# Fitting an antibody Fv to a Hymenobacteraceae acyltransferase

One leucine on a strand of the target, an acyltransferase from Hymenobacteraceae, offered the antibody two kinds of contact: a nonpolar side chain to lean against and a backbone available for hydrogen bonding.

Target sequence: MKIIEPATTEQFEQYYRLRYQALREPWGQPEGSERLDDDASAIHAMLMNDAGEAVGVCRLHLNTLQEGQLRLMGIRKDQQGKQLGNKLIRYLEERARALGAERMTLEARDYAVNFYRRNGYEVVEKTYLLFGSIQHYRMAKQL

Starting Fv: VH: EVTLKESGPALVKPTQTLTLTCTFSGFSLSIPGYYVGWIRQPPGKALEWLANIYANDDNKYNPSLKNRLTISKDTSKNQVVLTMTNMDPVDTATYYCARGISHIIYVWGQGTMVTVSS VL: DIQMTQSPSSLSASVGDRVTITCLASEDIDNKLAWYQQKPGKAPKLLIYAASTLLSGVPSRFSGSGSGTDYTLTISSLQPEDFATYYCQQSNSTPWTFGGGTKVEIK

Co-folded model of the target and the binder:
Amino acid sequence: MKIIEPATTEQFEQYYRLRYQALREPWGQPEGSERLDDDASAIHAMLMNDAGEAVGVCRLHLNTLQEGQLRLMGIRKDQQGKQLGNKLIRYLEERARALGAERMTLEARDYAVNFYRRNGYEVVEKTYLLFGSIQHYRMAKQL
Amino acid sequence: EVTLKESGPALVKPTQTLTLTCTFSGFSLSIPGYYVGWIRQPPGKALEWLANIYANDDNKYNPSLKNRLTISKDTSKNQVVLTMTNMDPVDTATYYCARGISHIIYVWGQGTMVTVSS
Amino acid sequence: DIQMTQSPSSLSASVGDRVTITCLASEDIDNKLAWYQQKPGKAPKLLIYAASTLLSGVPSRFSGSGSGTDYTLTISSLQPEDFATYYCQQSNSTPWTFGGGTKVEIK
Repeated sequence: MKIIEPATTEQFEQYYRLRYQALREPWGQPEGSERLDDDASAIHAMLMNDAGEAVGVCRLHLNTLQEGQLRLMGIRKDQQGKQLGNKLIRYLEERARALGAERMTLEARDYAVNFYRRNGYEVVEKTYLLFGSIQHYRMAKQL
Repeated sequence: EVTLKESGPALVKPTQTLTLTCTFSGFSLSIPGYYVGWIRQPPGKALEWLANIYANDDNKYNPSLKNRLTISKDTSKNQVVLTMTNMDPVDTATYYCARGISHIIYVWGQGTMVTVSS
Repeated sequence: DIQMTQSPSSLSASVGDRVTITCLASEDIDNKLAWYQQKPGKAPKLLIYAASTLLSGVPSRFSGSGSGTDYTLTISSLQPEDFATYYCQQSNSTPWTFGGGTKVEIK
């Protein structure tokens, strides 16, 4: 498996489709809800299998010049439980270090908190409820 | 060590097309992370954001001006070009290019004054 | 579009005074708020970003606060070199928009 930063129209179509399918569609959200206004300024990573299919997505942006944030981690349903999200985290943490970040933060969905703990993140606070049902927790890690 | 410098005409006649070039050093637009934005300021007035150009060409334009604006880049020359059509005296302003990362614009060029008059 | 309403439009103060400038966004901007200082004939200079984070090298007398729609720049003890116009700017959604500016004059 290989991580790329999407660049072509086809690569971005795969990227956003997986984001939608993993993070929006199961909660009845409309098509287009997977796109954020600030996506153009973010760094996007896509995990590709040997057949050239997207199996994971995540994005990075900076909250400050020293703090990076991961958002919108999604793994294709048939590939979950295989530790594939670790690869996206490591890739984007290295990109954040290259940009000068000294720490990372994220908003974990309640069911993903232990996954991020295994990657060195600690819960900082309980934050918000997405779509009326998905509790989020802010987590952080020193780089 | 990051620098940006605007170049282009100081005087443009109404209806003409303005072309401005931003030449920069100390970073690259061939890899996602950084972007270059254009901001203008009419004399004695507030700043107005015009456009951002990104490595992946998901460029953003001020919608009040988007039919008049085109932004492009030549990453081998570290240049960004802004083109603005149908210039009018109200477009008289100092034009700045600036580098940003994420939600932050923090390195600015010195600006170039463009006057639009007959 | 998100409108940024900045107040006051101008003020005069003495060296050593505490100065407060406010910026109201027409909707929640999630702390994606920057403050710039601009002196005559110069490009804007970033002071504060992410609502409250001071850029390295900016004097500690500058501070930012607020959240949601209400944001404040404070100069705790005004210095002669702080004569300038100050702008807020949101980067939560395009078009990115600036406040109208606050001109600070030293008595």

Binder residues carry H: for the heavy chain or L: for the light chain and are numbered sequentially along each chain. Target residues have no prefix, so that leucine is simply L62.

At the start, CDR-H3 met L62 through H:I101 and H:S102, D38 through H:H103, and T64 and L65 through H:I104. CDR-H1 reached L99, while CDR-H2 covered F12, A40 and S41. The light chain engaged D37, T64 and L65.

Each variant was compared with the template, meaning the best design up to that point. All structures and binding effects here were computed, and only experiments could confirm them.

## L:Y49F

Per the model, L:Y49F greatly impaired recognition of the target. This framework tyrosine had rested against T64 and L65 and hydrogen-bonded to the L65 backbone. Phenylalanine keeps the ring but lacks the hydroxyl, and the variant could not be placed reliably on the target. That bond probably helped anchor the light chain.

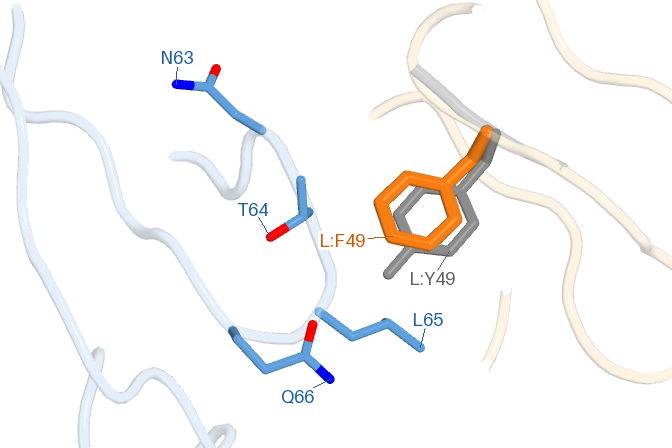
L:Y49F is laid onto the template's pose near N63, T64, L65 and Q66, with the old side chain gray, the new one orange and target residues blue. In every panel, a dashed line is a polar contact in that particular model; the description keeps to bonds found in a majority of the models.

## L:S93K

The L:S93K variant's predicted affinity fell sharply. The CDR-L3 serine had only grazed D37. A lysine might in principle pair with that aspartate, but no dependable binding geometry emerged, and so slight an original contact did not explain the loss.

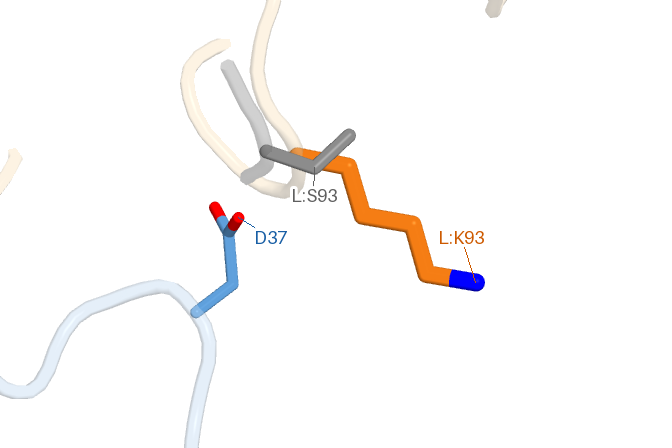
L:S93K is shown beside target D37.

## H:D58E and L:S93K

With H:D58E and L:S93K installed, the Fv was expected to be an inferior binder. H:D58 had lain against A40, and L:S93 near D37. Both side chains grew longer, and the complex became uncertain. The penalty was milder than for L:S93K alone, for reasons the contacts did not reveal.

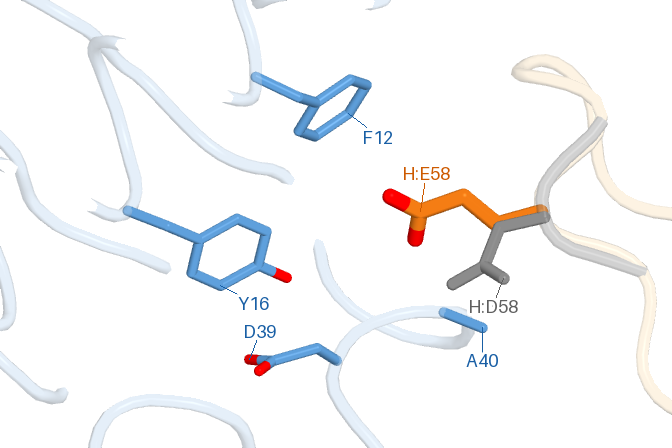
H:D58E is shown with target F12, Y16, D39 and A40.

## H:Y54D and H:I104R

H:Y54D with H:I104R yielded a binder predicted to grip far less firmly than the template. The tyrosine had covered A40 and S41, and the isoleucine T64 and L65. The new contacts could not be trusted. Burying charges against these uncharged patches would strip away water without supplying a countercharge, a plausible cost at either position.

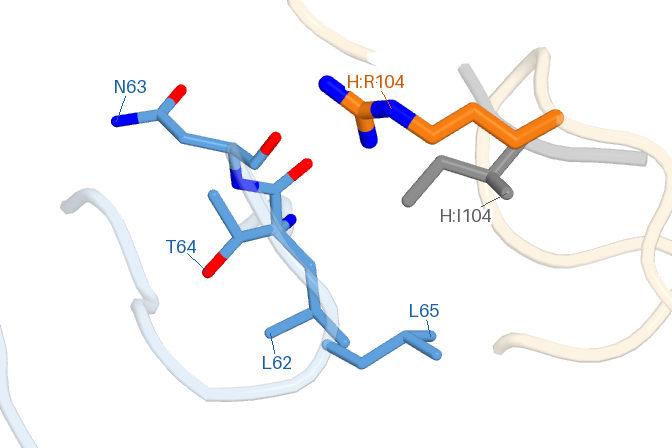
H:I104R is overlaid on the template's pose beside target L62, N63, T64 and L65.

## H:P32Y and H:Y106I

When H:P32Y and H:Y106I entered the template, modelled binding declined steeply. The proline had brushed E5, I43 and R95, while H:Y106 had no stable target contact. The variant found no convincing orientation. Added bulk in CDR-H1 or altered support for CDR-H3 could have been responsible.

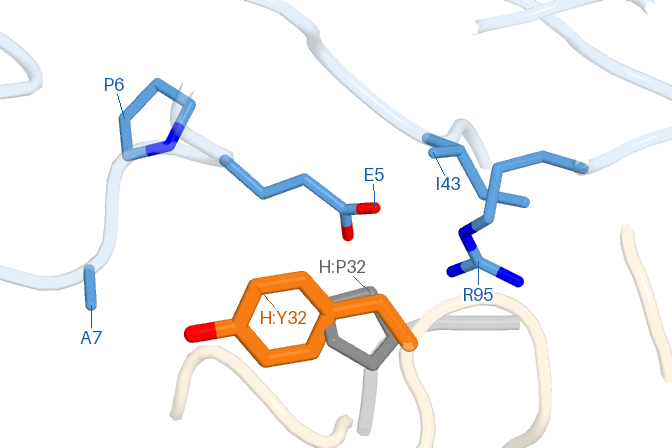
H:P32Y is shown among target E5, P6, A7, I43 and R95.

## H:P32A and H:G33A

Set against the template, H:P32A with H:G33A was predicted to bind far better. The proline had only skimmed E5, I43 and R95, and the glycine S41 and I43. Now both alanines settled against I43, and H:A33 also reached L99.

Small methyl groups seemed to suit this nonpolar patch. Replacing a rigid proline and a flexible glycine may also have reshaped CDR-H1, though neither mutation was tested alone. Both were carried forward in the new template.

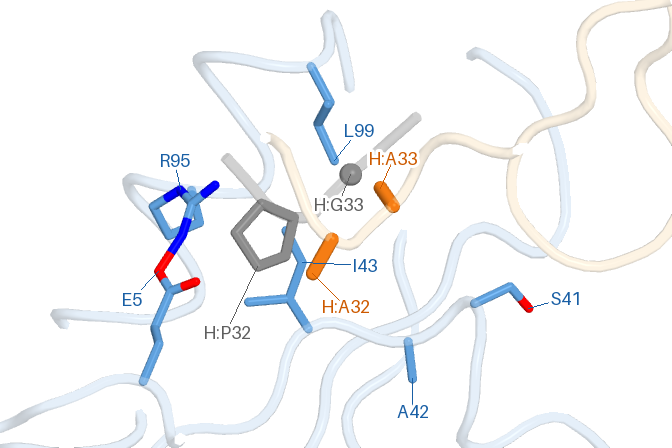
H:P32A and H:G33A are shown with target E5, S41, A42, I43, R95 and L99.

## H:N59K

According to the model, H:N59K impaired recognition. Neither asparagine nor lysine made a lasting target contact from this CDR-H2 position, so the contacts left the result unexplained.

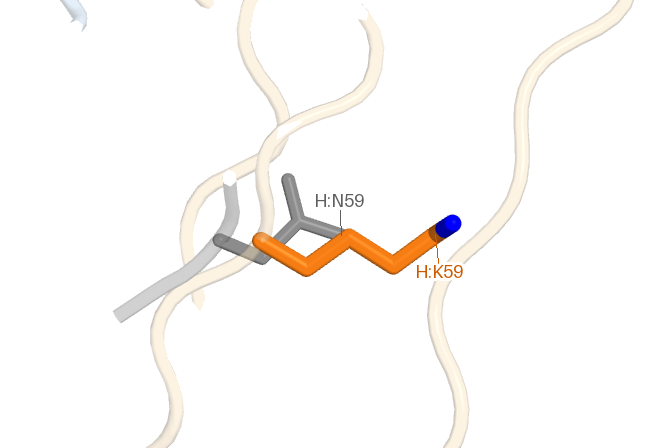
H:N59K is shown with no target residue close enough to draw.

## H:A33N

The H:A33N variant's computed affinity decreased greatly. Alanine had fitted against I43 and L99, whereas the asparagine variant had no reliable placement. A larger, polar amide probably sat poorly beside hydrocarbon side chains that could not satisfy its hydrogen bonds.

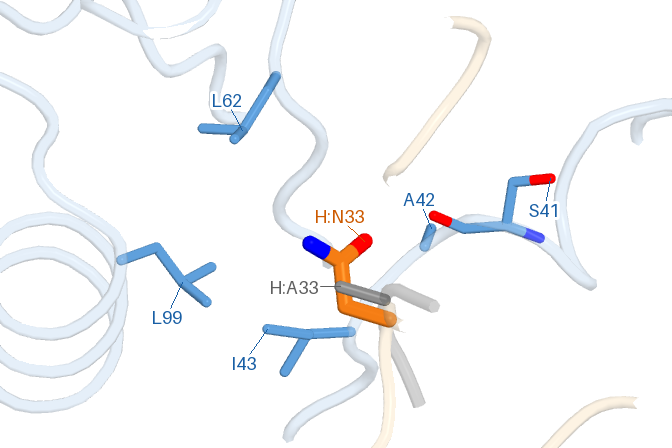
H:A33N is shown with target S41, A42, I43, L62 and L99.

## H:A33Y and L:Y49T

Carrying H:A33Y and L:Y49T, the Fv was predicted to be a poorer binder. H:Y33 kept alanine's contacts with I43 and L99 and added R95. L:T49, however, only brushed N63 and T64, giving up tyrosine's close fit and its bond to the L65 backbone. That loss may have outweighed any gain in CDR-H1, although the effects were not separated.

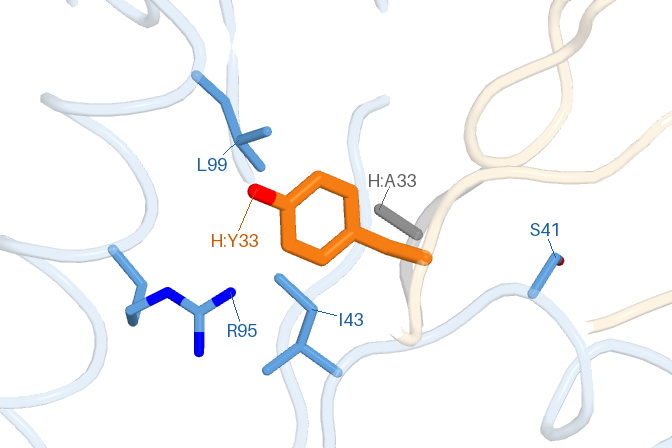
H:A33Y is shown with target S41, I43, R95 and L99.

## H:Y54H and L:T94N

H:Y54H with L:T94N gave a much weaker predicted grip than the template's. Histidine retained tyrosine's contacts with A40 and S41 and added a hydrogen bond to the A40 backbone. L:T94 had engaged D37 in the starting design but made no persistent contact in this template, and neither did its replacement. The contacts did not account for the decline, a reminder that an extra hydrogen bond guarantees nothing.

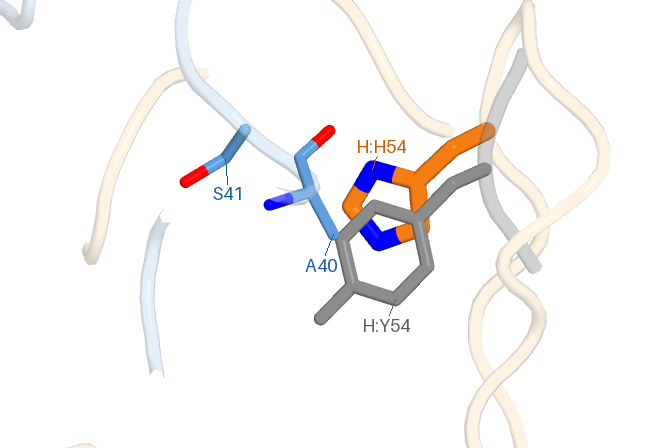
H:Y54H is shown beside target A40 and S41.

## H:A33M and H:Y35W

Once H:A33M and H:Y35W were introduced, predicted binding declined. Methionine extended beyond I43 and L99 to A42, L60, H61 and L62, while tryptophan only grazed S41, where tyrosine had fitted closely. Either crowding by methionine or the looser fit at S41 might have offset the broader contact.

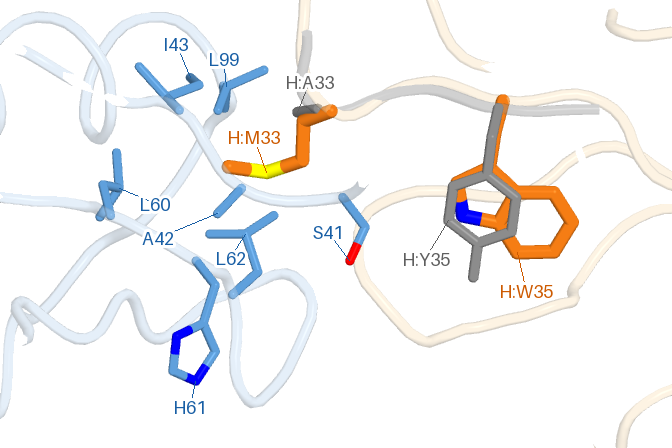
H:A33M and H:Y35W are shown with target S41 to I43, L60 to L62, and L99.

## H:Y35V and L:S93T

Relative to the template, H:Y35V with L:S93T came out far worse in the model. The short valine lost tyrosine's contact with S41, while threonine, like serine, scarcely reached D37.

Elsewhere, H:I101 gained contact with L99, H:S102 bonded to the S41 backbone, and L:K32 formed a salt bridge with D38. Meanwhile, H:H103 lost both its hydrogen bond and its close fit with D38. The interface had apparently shifted, with the new interactions failing to repay the losses.

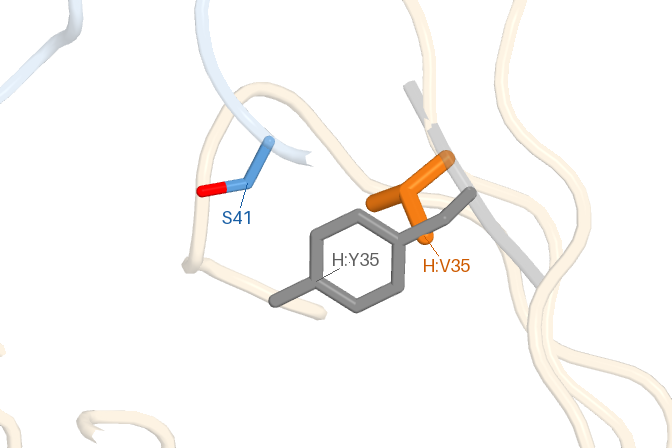
H:Y35V is shown beside target S41.

## H:I101W

The model indicated that H:I101W severely impaired recognition. Isoleucine had nestled against L62, and tryptophan left the complex poorly defined. Since both are hydrophobic, the likely problem was the size and shape of the indole ring.

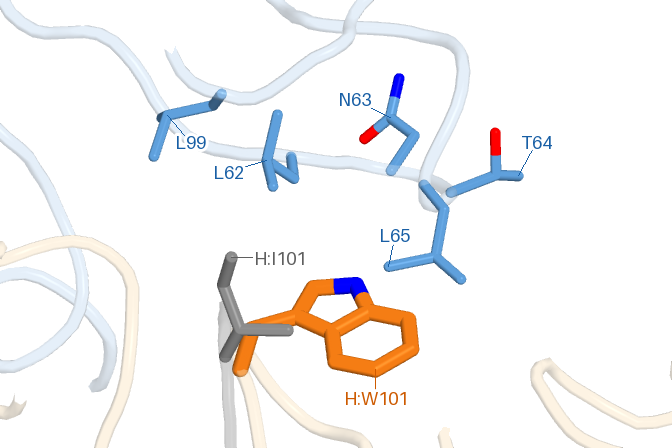
H:I101W is shown with target L62 to L65 and L99.

## H:D58E and H:S102D

Predicted affinity dropped steeply for the variant with H:D58E and H:S102D. H:D58 had contacted A40, and H:S102 had sat against L62, hydrogen-bonded to its backbone. No trustworthy arrangement replaced these contacts. A carboxylate pressed against that backbone could be costly, though the glutamate may also have contributed.

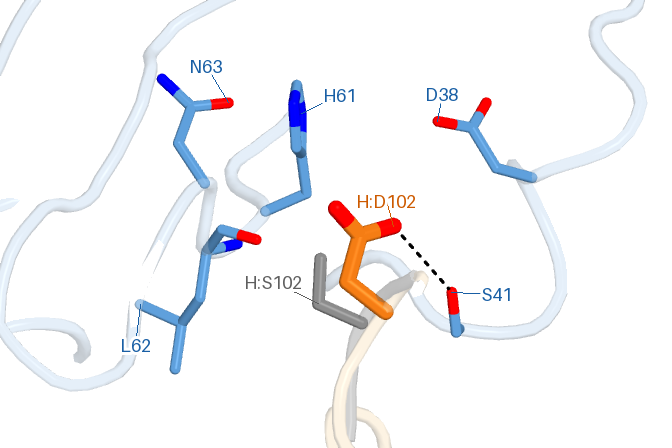
H:S102D is shown with target D38, S41, H61, L62 and N63.

## L:W96F

With L:W96F in place, the Fv was predicted to be a far superior binder. Neither ring steadily touched the target from this CDR-L3 position, but H:I101 regained the contact with L99 that it had made in the starting design. The effect was presumably indirect: this part of CDR-L3 commonly adjoins the heavy chain, and a smaller ring may have let CDR-H3 settle differently. L:W96F joined the two alanines in the template.

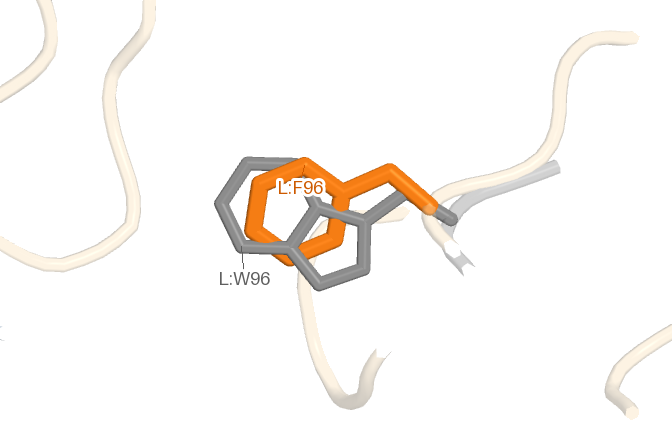
L:W96F is shown with no target residue near enough to draw.

## H:S102F

H:S102F produced a binder modelled to hold the target far less firmly than the template did. Phenylalanine spread across S41, A42, H61 and L62 but lost serine's bond to the L62 backbone. H:A32 recovered a contact with I43 that had lapsed, while L:T53 lost its contact with T64. Wider coverage apparently could not replace a small, well-placed hydroxyl.

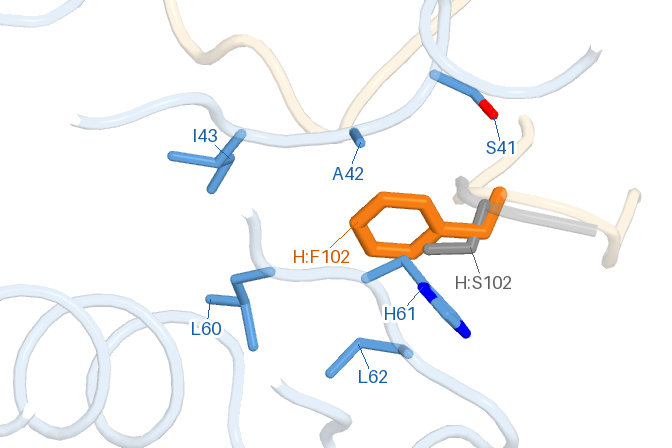
H:S102F is shown with target S41 to I43 and L60 to L62.

## H:S102N

When H:S102N was introduced, computed binding fell sharply. Serine had fitted against L62 and bonded to its backbone, but the asparagine variant could not be positioned with confidence. An amide can also form hydrogen bonds, so the position seemed to require serine's short reach and geometry as well as its polarity.

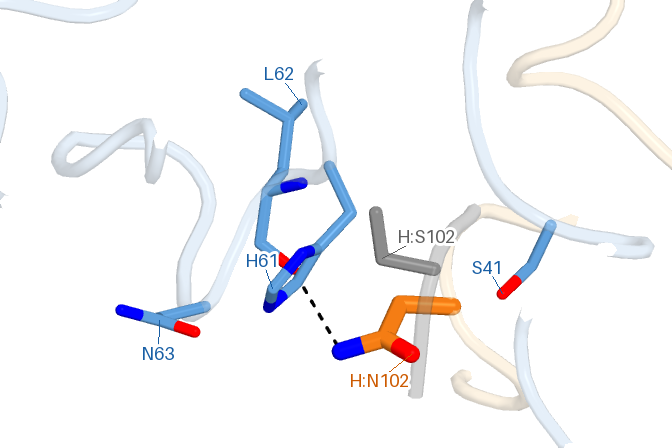
H:S102N is shown with target S41, H61, L62 and N63.

## The design with H:P32A, H:G33A and L:W96F

The best design overall carried H:P32A, H:G33A and L:W96F. It was predicted to bind far better than the starting Fv, and its interface was modelled with confidence.

Final Fv: VH: EVTLKESGPALVKPTQTLTLTCTFSGFSLSIAAYYVGWIRQPPGKALEWLANIYANDDNKYNPSLKNRLTISKDTSKNQVVLTMTNMDPVDTATYYCARGISHIIYVWGQGTMVTVSS VL: DIQMTQSPSSLSASVGDRVTITCLASEDIDNKLAWYQQKPGKAPKLLIYAASTLLSGVPSRFSGSGSGTDYTLTISSLQPEDFATYYCQQSNSTPFTFGGGTKVEIK

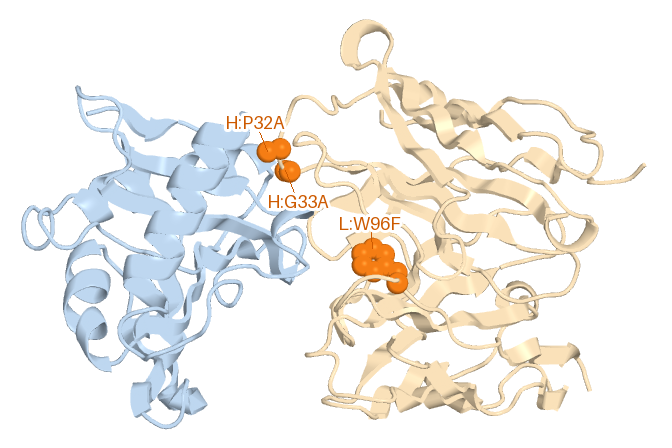
The final complex is shown with the target pale blue, the binder pale orange and the side chains that differ from the start as orange spheres.

## What this target wanted from a binder

The predictions favored a close fit around L62 and the neighboring nonpolar surface. In CDR-H3, that meant a branched aliphatic H:I101 against L62 and L99, a small hydroxyl at H:S102 for the L62 backbone, and a nonpolar H:I104 against T64 and L65. H:H103 supplied a hydrogen bond to D38, though it was never mutated.

Around that core, the predictions favored tyrosine at L:Y49, with its hydroxyl reaching the L65 backbone, and the small H:A32 and H:A33 near I43 and L99. Keeping H:Y35 and H:Y54 against the helix bearing A40 and S41 also looked preferable, although that evidence came only from paired mutations. Away from direct contact, the smaller aromatic L:F96 was preferred to tryptophan.

The predictions argued against a bulky ring at H:I101, larger side chains at H:S102, an amide at H:A33, lysine at L:S93 or H:N59, and probably new charges facing uncharged patches. They favored preserving the hydrogen bonds to the target's backbone over simply touching more of its surface.